# Changing a minibinder against endoribonuclease YbeY

The target is endoribonuclease YbeY from Gammaproteobacteria.

Target sequence: MTITIDLQIATDQSVPAAAQFQQWAEAALAELDEDAELTIRLVDTAESAELNEDYRGKSGPTNVLSFPFESPVPMTPVLLGDLVICSQVVLDEANTQGKAAEDHWAHMVVHGCLHLLGYDHLQDDEAEHMEALEISILQKLKINNPYIEQGPVK

Starting binder sequence: MKLEEIKKRELIGNSVAIIDVSPERVEEILEKNGISEEDIDGVIIRYKEGKPVIFIYFRKNLEKAKRLAKILREEGVKDENVVVIPAKVEGSR

Structure prediction before any mutation:
Amino acid sequence: MTITIDLQIATDQSVPAAAQFQQWAEAALAELDEDAELTIRLVDTAESAELNEDYRGKSGPTNVLSFPFESPVPMTPVLLGDLVICSQVVLDEANTQGKAAEDHWAHMVVHGCLHLLGYDHLQDDEAEHMEALEISILQKLKINNPYIEQGPVK
Amino acid sequence: MKLEEIKKRELIGNSVAIIDVSPERVEEILEKNGISEEDIDGVIIRYKEGKPVIFIYFRKNLEKAKRLAKILREEGVKDENVVVIPAKVEGSR
């Protein structure tokens, strides 16, 4: 199984290396039996806010938007869709939550990839299931459970 | 315009899937109906069992996607070979 990422860097801010995005996506998508493609677009707050407003009707930027794609015909590689991740929001949240920035980036990629696979968190039981998957995947990446309140980083 | 040569990869959003219609035929239809590269936000061409599948993207404009689908059907493309795909979005807060 091969995961191909079209990484689009549309921000001047420092972002993780492409190899890190590859590692995180492969961990999140490990259950796939087929080759797959996705786009990860890294954006500033203006583009994030525009997309968040246009597609979700919410004001302001957000950390990750997932655009799942489902082809009307079966395809290989599978076209999973797109992630749009706002670098500034990720950095701000990592700082506020006392998390290493790299760990928060990994969580956003894993979270977005699960949405591309069709997981959701609109209902309480769906949210618990998706969070459990996120925790499991992140543990394999040596990243602490992101849903436990963090103390000051040592 | 040559669909294979379009480098625009703003693939977020609404699309039309065009199934088992050659890129050349789609290009003819677009040109006949005054649709240029600047009207399109992205193109993906893939092949399944040697038959083309073309996705044409309209990032913010579902009505452009619907209009293209209507044009394709008026030009004789079978209904089952044209699928409008509205964007789906999920977020985290």
């Amino acid at each position: 199984m091969t995961i191909t990422i079209d990484l689009q860097i549309a921000t001047d801010q420092s972002v993780p290396a492409a190899a890190q995005f590859q590692q995180w996506a492969e961990a999140a998508l490990a259950e796939l039996d087929e080759d797959a493609e996705l786009t990860i677009r890294l954006v500033d707050t203006a583009e994030s806010a525009e997309l968040n407003e246009d597609y979700r009707g919410k004001s302001g930027p957000t950390n990750v938007l997932s655009f799942p794609f489902e082809s009307p015909v079966p395809m290989t590689p599978v076209l999973l869709g797109d992630l749009v991740i706002c670098s500034q929001v990720v950095l701000d949240e990592a700082n506020t939550q006392g998390k290493a920035a790299e760990d928060h980036w990994a969580h956003m990629v894993v979270h977005g990839c699960l949405h591309l696979l069709g997981y959701d968190h609109l209902q309480d039981d769906e949210a618990e299931h998706m969070e459990a998957l996120e925790i499991s995947i992140l543990q394999k990446l040596k990243i602490n459970n992101p849903y436990i309140e963090q103390g000051p980083v040592k | 315009m040559k669909l294979e040569e379009i480098k625009k990869r703003e693939l977020i959003g609404n699309s039309v899937a065009i199934i088992d219609v050659s890129p050349e035929r789609v290009e003819e239809i677009l040109e006949k109906n005054g649709i240029s590269e600047e009207d399109i936000d992205g193109v993906i061409i893939r092949y399944k069992e040697g038959k083309p599948v073309i996705f044409i993207y309209f990032r913010k404009n579902l009505e452009k996607a619907k209009r293209l689908a209507k044009i394709l059907r008026e030009e004789g493309v079978k209904d089952e070979n044209v699928v409008v795909i509205p964007a789906k979005v999920e977020g985290s807060r």

All structures and outcomes here come from computational predictions of the binding interface, not from measurements.

## Mutant 1

Is predicted binding better after the binder changes I12T and R46Q, or not?

Result: Not better; about the same. Binder loop residue Ile12 rests against target Leu51, Phe67, Asp82 and Val84, whereas threonine keeps only Asp82 and hydrogen-bonds to it. Binder Gln46 loses arginine's salt bridge to target Glu37 but touches Leu79 as well as Met75. Gains and losses may cancel. The starting design remains the reference, the best design so far.

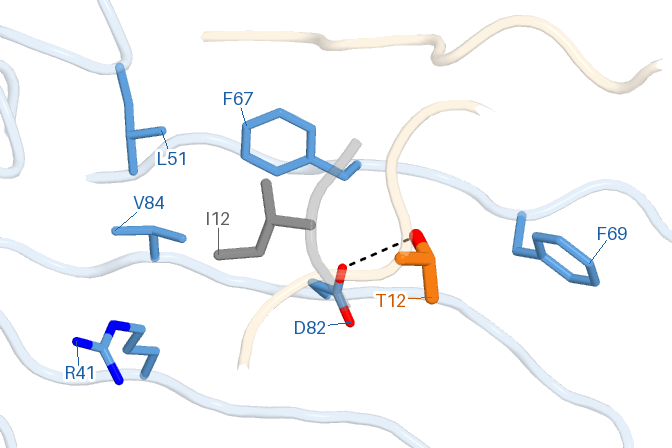
I12T, with the old side chain gray, the new one orange and target residues blue, including Leu51, Phe67, Asp82 and Val84. Here and below, any dashes link polar atoms that lie close in one sampled model; the text counts only contacts that most of the models share.

## Mutant 2

How do N14V and V83F affect the binder's recognition of the target?

Result: Predicted recognition looks essentially the same. Both positions lie in binder strands. Asn14 only grazes target Tyr55, so valine has little to lose. Phe83 meets target Pro72 just as valine does, its larger ring finding no further partner. Neither change is kept.

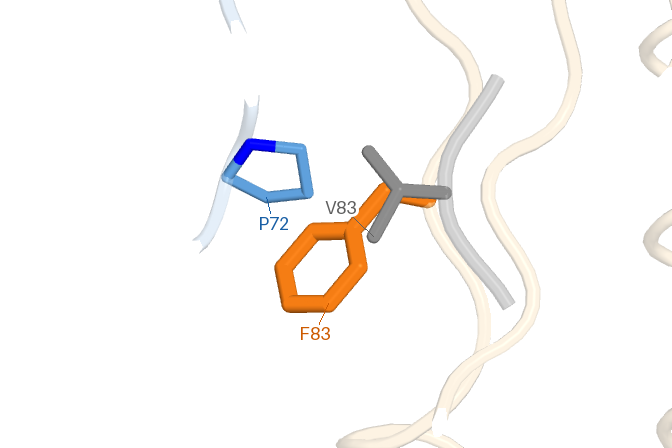
V83F beside target Pro72.

## Mutant 3

Is the pair L11K and E90Y affinity-enhancing, affinity-reducing or affinity-neutral?

Result: Affinity-enhancing, as modelled. Binder loop residue Tyr90 retains the backbone hydrogen bond to target Ser66 and the contact with His115, and adds packing against Pro68 and Asp120. Replacing glutamate also removes a negative charge near Asp120, plausibly relieving repulsion. Binder Lys11 only brushes the target, but the two changes are not tested separately. Both enter the reference.

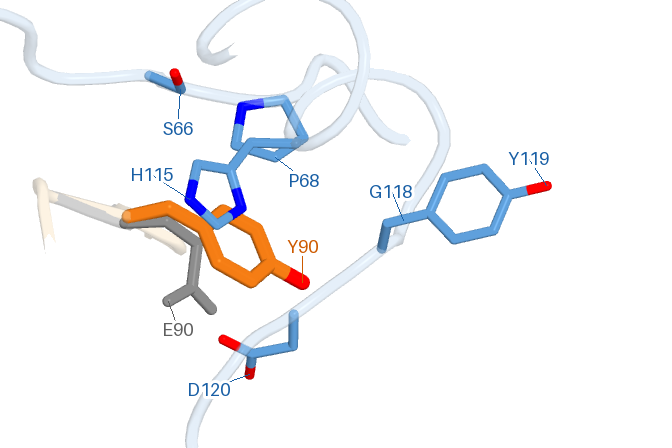
E90Y with target Ser66, Pro68, His115 and Asp120.

## Mutant 4

Would V53F strengthen the binder's grip?

Result: No, it weakens the predicted grip. Val53, in the binder's third strand, sits against target Val73. Phenylalanine reaches Met75 too, so the contacts alone do not explain the setback; perhaps the ring fits this space poorly. Val53 stays.

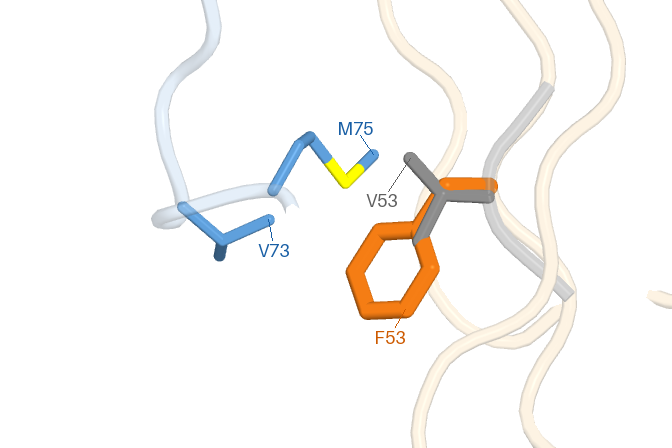
V53F with target Val73 and Met75.

## Mutant 5

What impact does R9K have on binding strength?

Result: Computed binding strength is essentially unaffected. In this reference, binder loop residue Arg9 has no lasting contact with the target, and neither does lysine, which preserves the positive charge. The change is dropped.

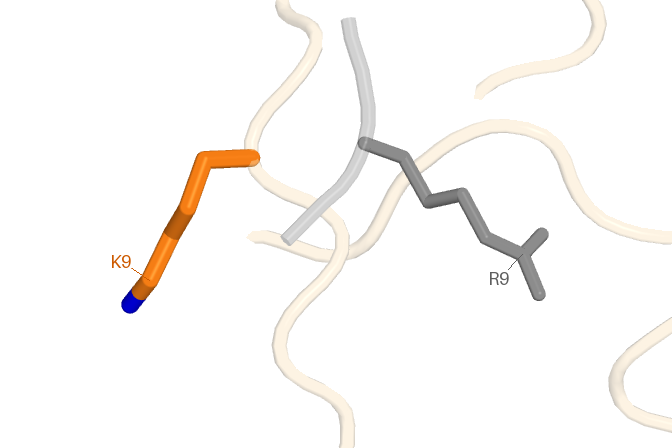
R9K, with no target residue near enough to draw.

## Mutant 6

Is binding better after S15A, or not?

Result: Not better; predicted binding is about level. Neither serine nor alanine at this position in the binder's first strand engages the target steadily, so the hydroxyl probably contributes little to the interface. The reference stands.

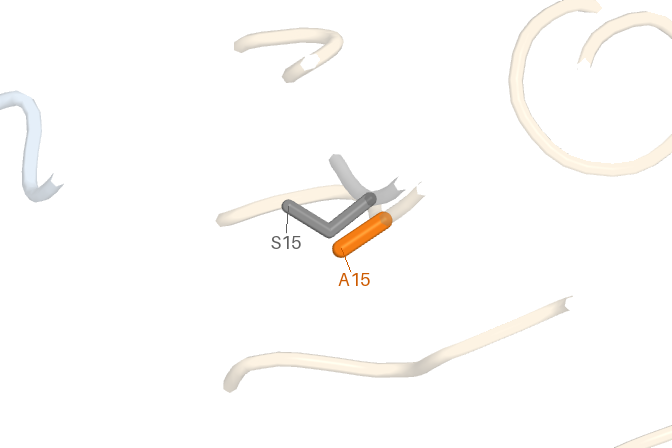
S15A, with no target residue within drawing range.

## Mutant 7

What happens to recognition of the target with Y57E and K60M?

Result: It looks much the same in the prediction. Binder strand position 57 only skims target Phe69 with either side chain. In the nearby binder loop, Met60 loses lysine's salt bridge to target Asp54 but preserves packing against Asp54 and Tyr55 and a backbone hydrogen bond to Tyr55. This suggests the charge is dispensable. Neither change carries forward.

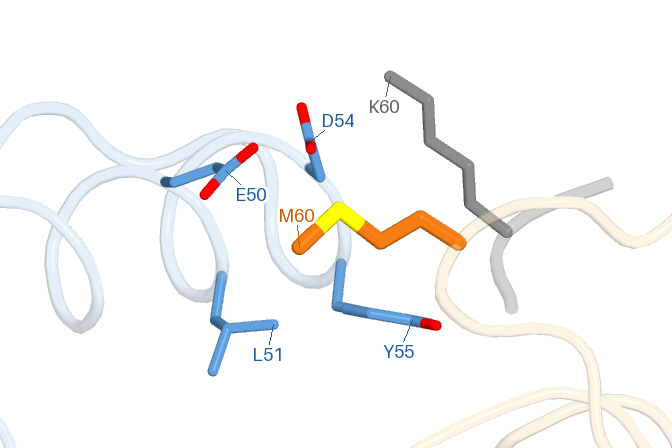
K60M with target Glu50, Leu51, Asp54 and Tyr55.

## Mutant 8

Does I44L count as affinity-enhancing, affinity-reducing or affinity-neutral?

Result: Affinity-neutral, by prediction. Ile44, in the binder's second strand, touches target Phe69 and Leu79. Leucine keeps only Phe69, while binder Ile19 picks up target Val73, apparently an even trade of hydrophobic contacts. Ile44 is retained.

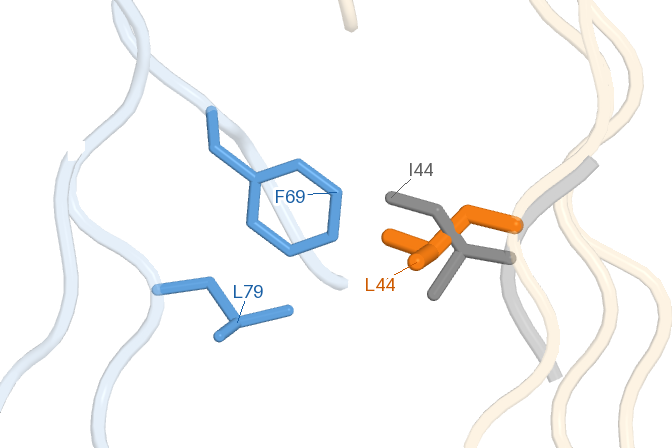
I44L with target Phe69 and Leu79.

## Mutant 9

Would I85Y tighten the binder's hold on the target?

Result: Yes, it strengthens predicted binding. Ile85, in the binder's fourth strand, contacts only target Glu70. Tyrosine lies along Glu70, Ser71 and Pro72 and hydrogen-bonds to the Ser71 backbone. A broad ring with a polar tip seems to suit this target loop, which offers both packing surface and accessible backbone. Tyr85 joins the reference.

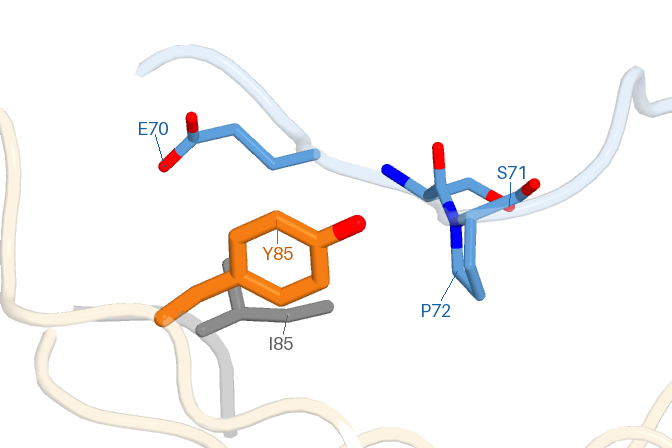
I85Y with target Glu70, Ser71 and Pro72.

## Mutant 10

How does R9K affect binding strength now that the binder carries Tyr85?

Result: Modelled binding strength hardly moves. Binder Arg9 makes only glancing contact with target Gln8, and lysine has no steady partner, so little is given up. The reference keeps arginine.

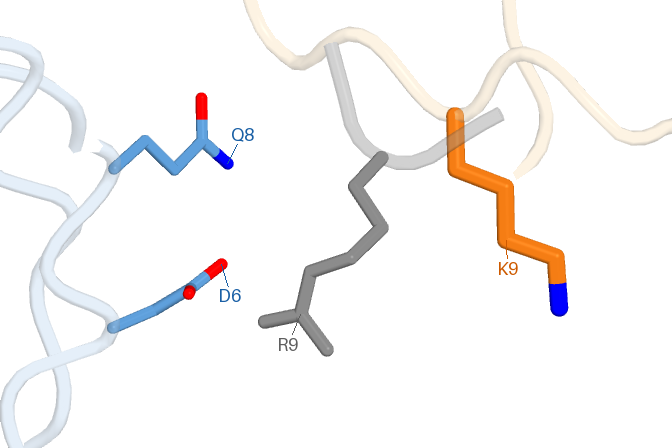
R9K with target Asp6 and Gln8.

## Mutant 11

Is binding better after V89R, or not?

Result: No, it is predicted to be worse. Binder loop residue Val89 nestles among target Tyr55, Arg56, Leu65 and Phe67. Arginine keeps only Tyr55, adding a hydrogen bond to its backbone, and binder Lys88 shifts from target Pro68 to Glu70. A long, charged side chain probably suits this largely hydrophobic patch poorly. Val89 stays.

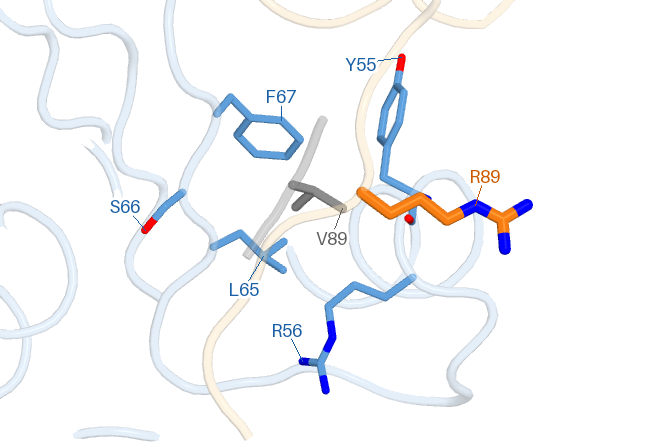
V89R with target Tyr55, Arg56, Leu65 and Phe67.

## Mutant 12

What do G13L and S92A do to recognition of the target?

Result: Predicted recognition suffers greatly. Binder loop residue Ser92 hydrogen-bonds to target Asn63 and leans on His111; alanine, lacking the hydroxyl, loses both contacts. Binder position 13 only grazes target Tyr55 before and after, though replacing glycine could strain its loop. Either change or both may be responsible, and both are discarded.

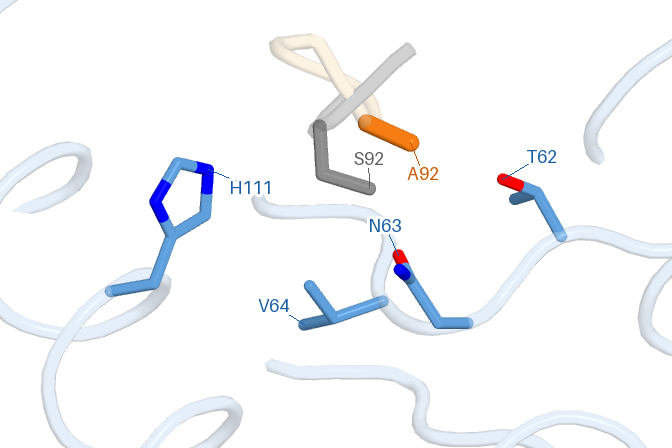
S92A with target Thr62, Asn63, Val64 and His111.

## Mutant 13

Do R9K and V89L together enhance affinity, reduce it or leave it alone?

Result: They reduce computed affinity. Binder Leu89 holds target Tyr55, Arg56 and Phe67 but loses Leu65, and binder Lys88 leaves target Pro68. Since R9K alone is neutral on this reference, V89L is the likely cause. Leucine and arginine forfeit these same contacts, suggesting that valine's compact shape matters beyond its hydrophobicity. The reference is unchanged.

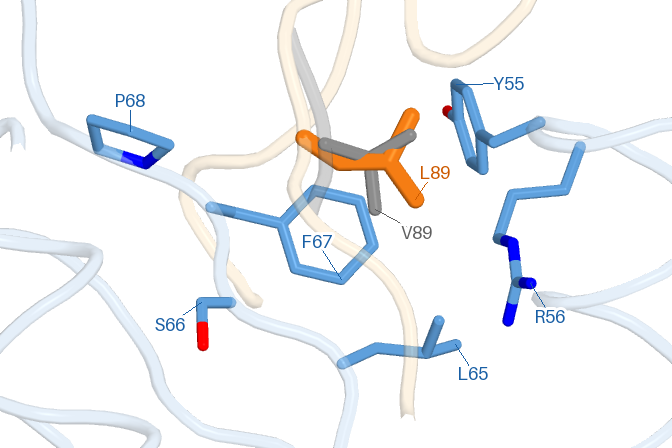
V89L with target Tyr55, Arg56, Leu65, Phe67 and Pro68.

## Mutant 14

Would I19E and I44T give the binder a firmer grip?

Result: No, the modelled grip weakens. Binder Glu19 still meets target Pro72, but puts a charge against that nonpolar ring. Binder Thr44 loses isoleucine's contact with target Phe69, and binder Val53 parts from target Val73. Making these two strands more polar probably erodes a hydrophobic surface, although neither change can be blamed alone. Both isoleucines stay.

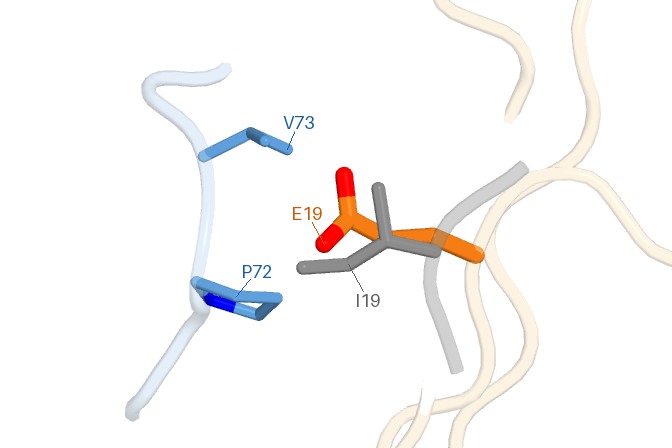
I19E with target Pro72 and Val73.

## Mutant 15

What is the impact of Y57W on binding strength?

Result: Expected binding strength stays roughly where it is. In the binder's third strand, tryptophan settles against target Phe69, which tyrosine scarcely reaches. Binder Ile44 loses that same partner, so one contact may simply replace another. The change is not kept.

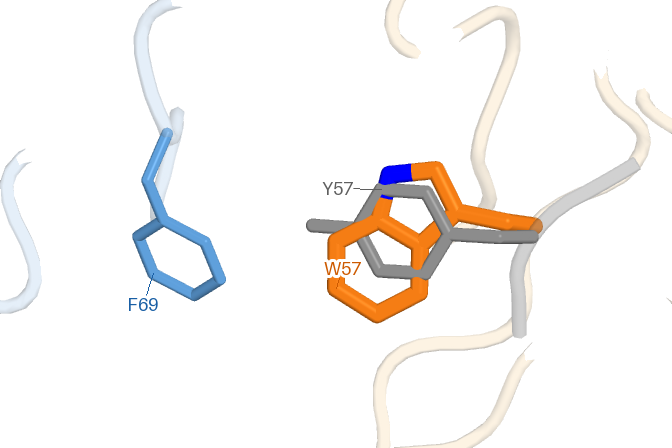
Y57W beside target Phe69.

## Mutant 16

Is binding better after E10N, or not?

Result: Better, yes, according to the prediction. Binder loop residue Glu10 has no stable target contact, whereas asparagine hydrogen-bonds to target Gln8 and Asp82. Binder Lys11 also gains packing against target Phe69 and a backbone hydrogen bond to Asp82. A neutral amide can plausibly approach this acidic residue where glutamate is repelled, outweighing contacts lost by binder Ile44 and Lys60. Asn10 enters the reference.

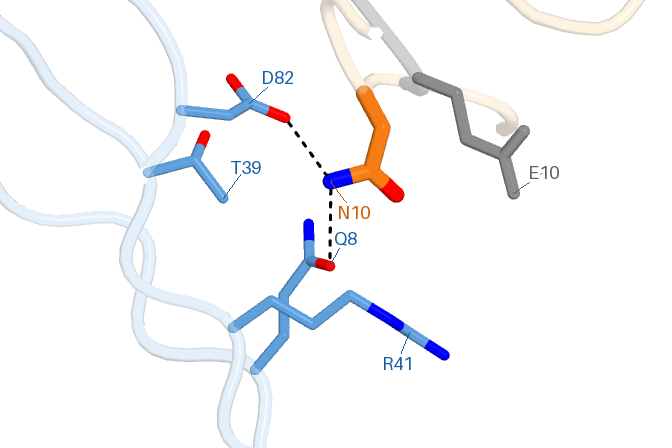
E10N with target Gln8, Thr39, Arg41 and Asp82.

## What the target wants from a binder

The best design is mutant 16, which carries E10N, L11K, I85Y and E90Y. It is predicted to bind far better than the start, with a confidently modelled interface.

Final sequence: MKLEEIKKRNKIGNSVAIIDVSPERVEEILEKNGISEEDIDGVIIRYKEGKPVIFIYFRKNLEKAKRLAKILREEGVKDENVVVYPAKVYGSR

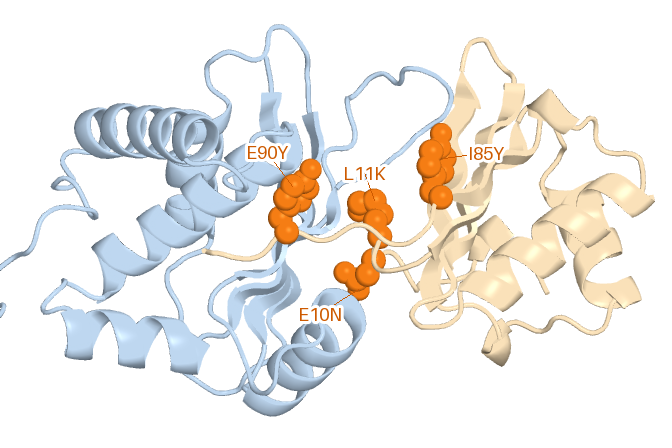
The final complex, with the target pale blue, the binder pale orange and side chains that differ from the start as orange spheres.

Near target Asp82 and Asp120, the predictions favor removing the binder's negative charges. They prefer a hydrogen-bonding amide at binder position 10, and tyrosine at 90 together with lysine at 11, which ultimately forms a salt bridge with target Asp82.

Along the target loop from Phe69 to Met75, they favor a hydrophobic binder face that includes Ile19, a small Val53 and Phe55, with Tyr85 adding both packing and a hydrogen bond. Against target Tyr55, Leu65 and Phe67, they favor the compact binder Val89.

The predictions argue against longer side chains at binder position 89, an aromatic ring at 53, and polar replacements at 19 and 44 together. They argue most strongly against jointly replacing binder Gly13 and Ser92, the serine that hydrogen-bonds to target Asn63.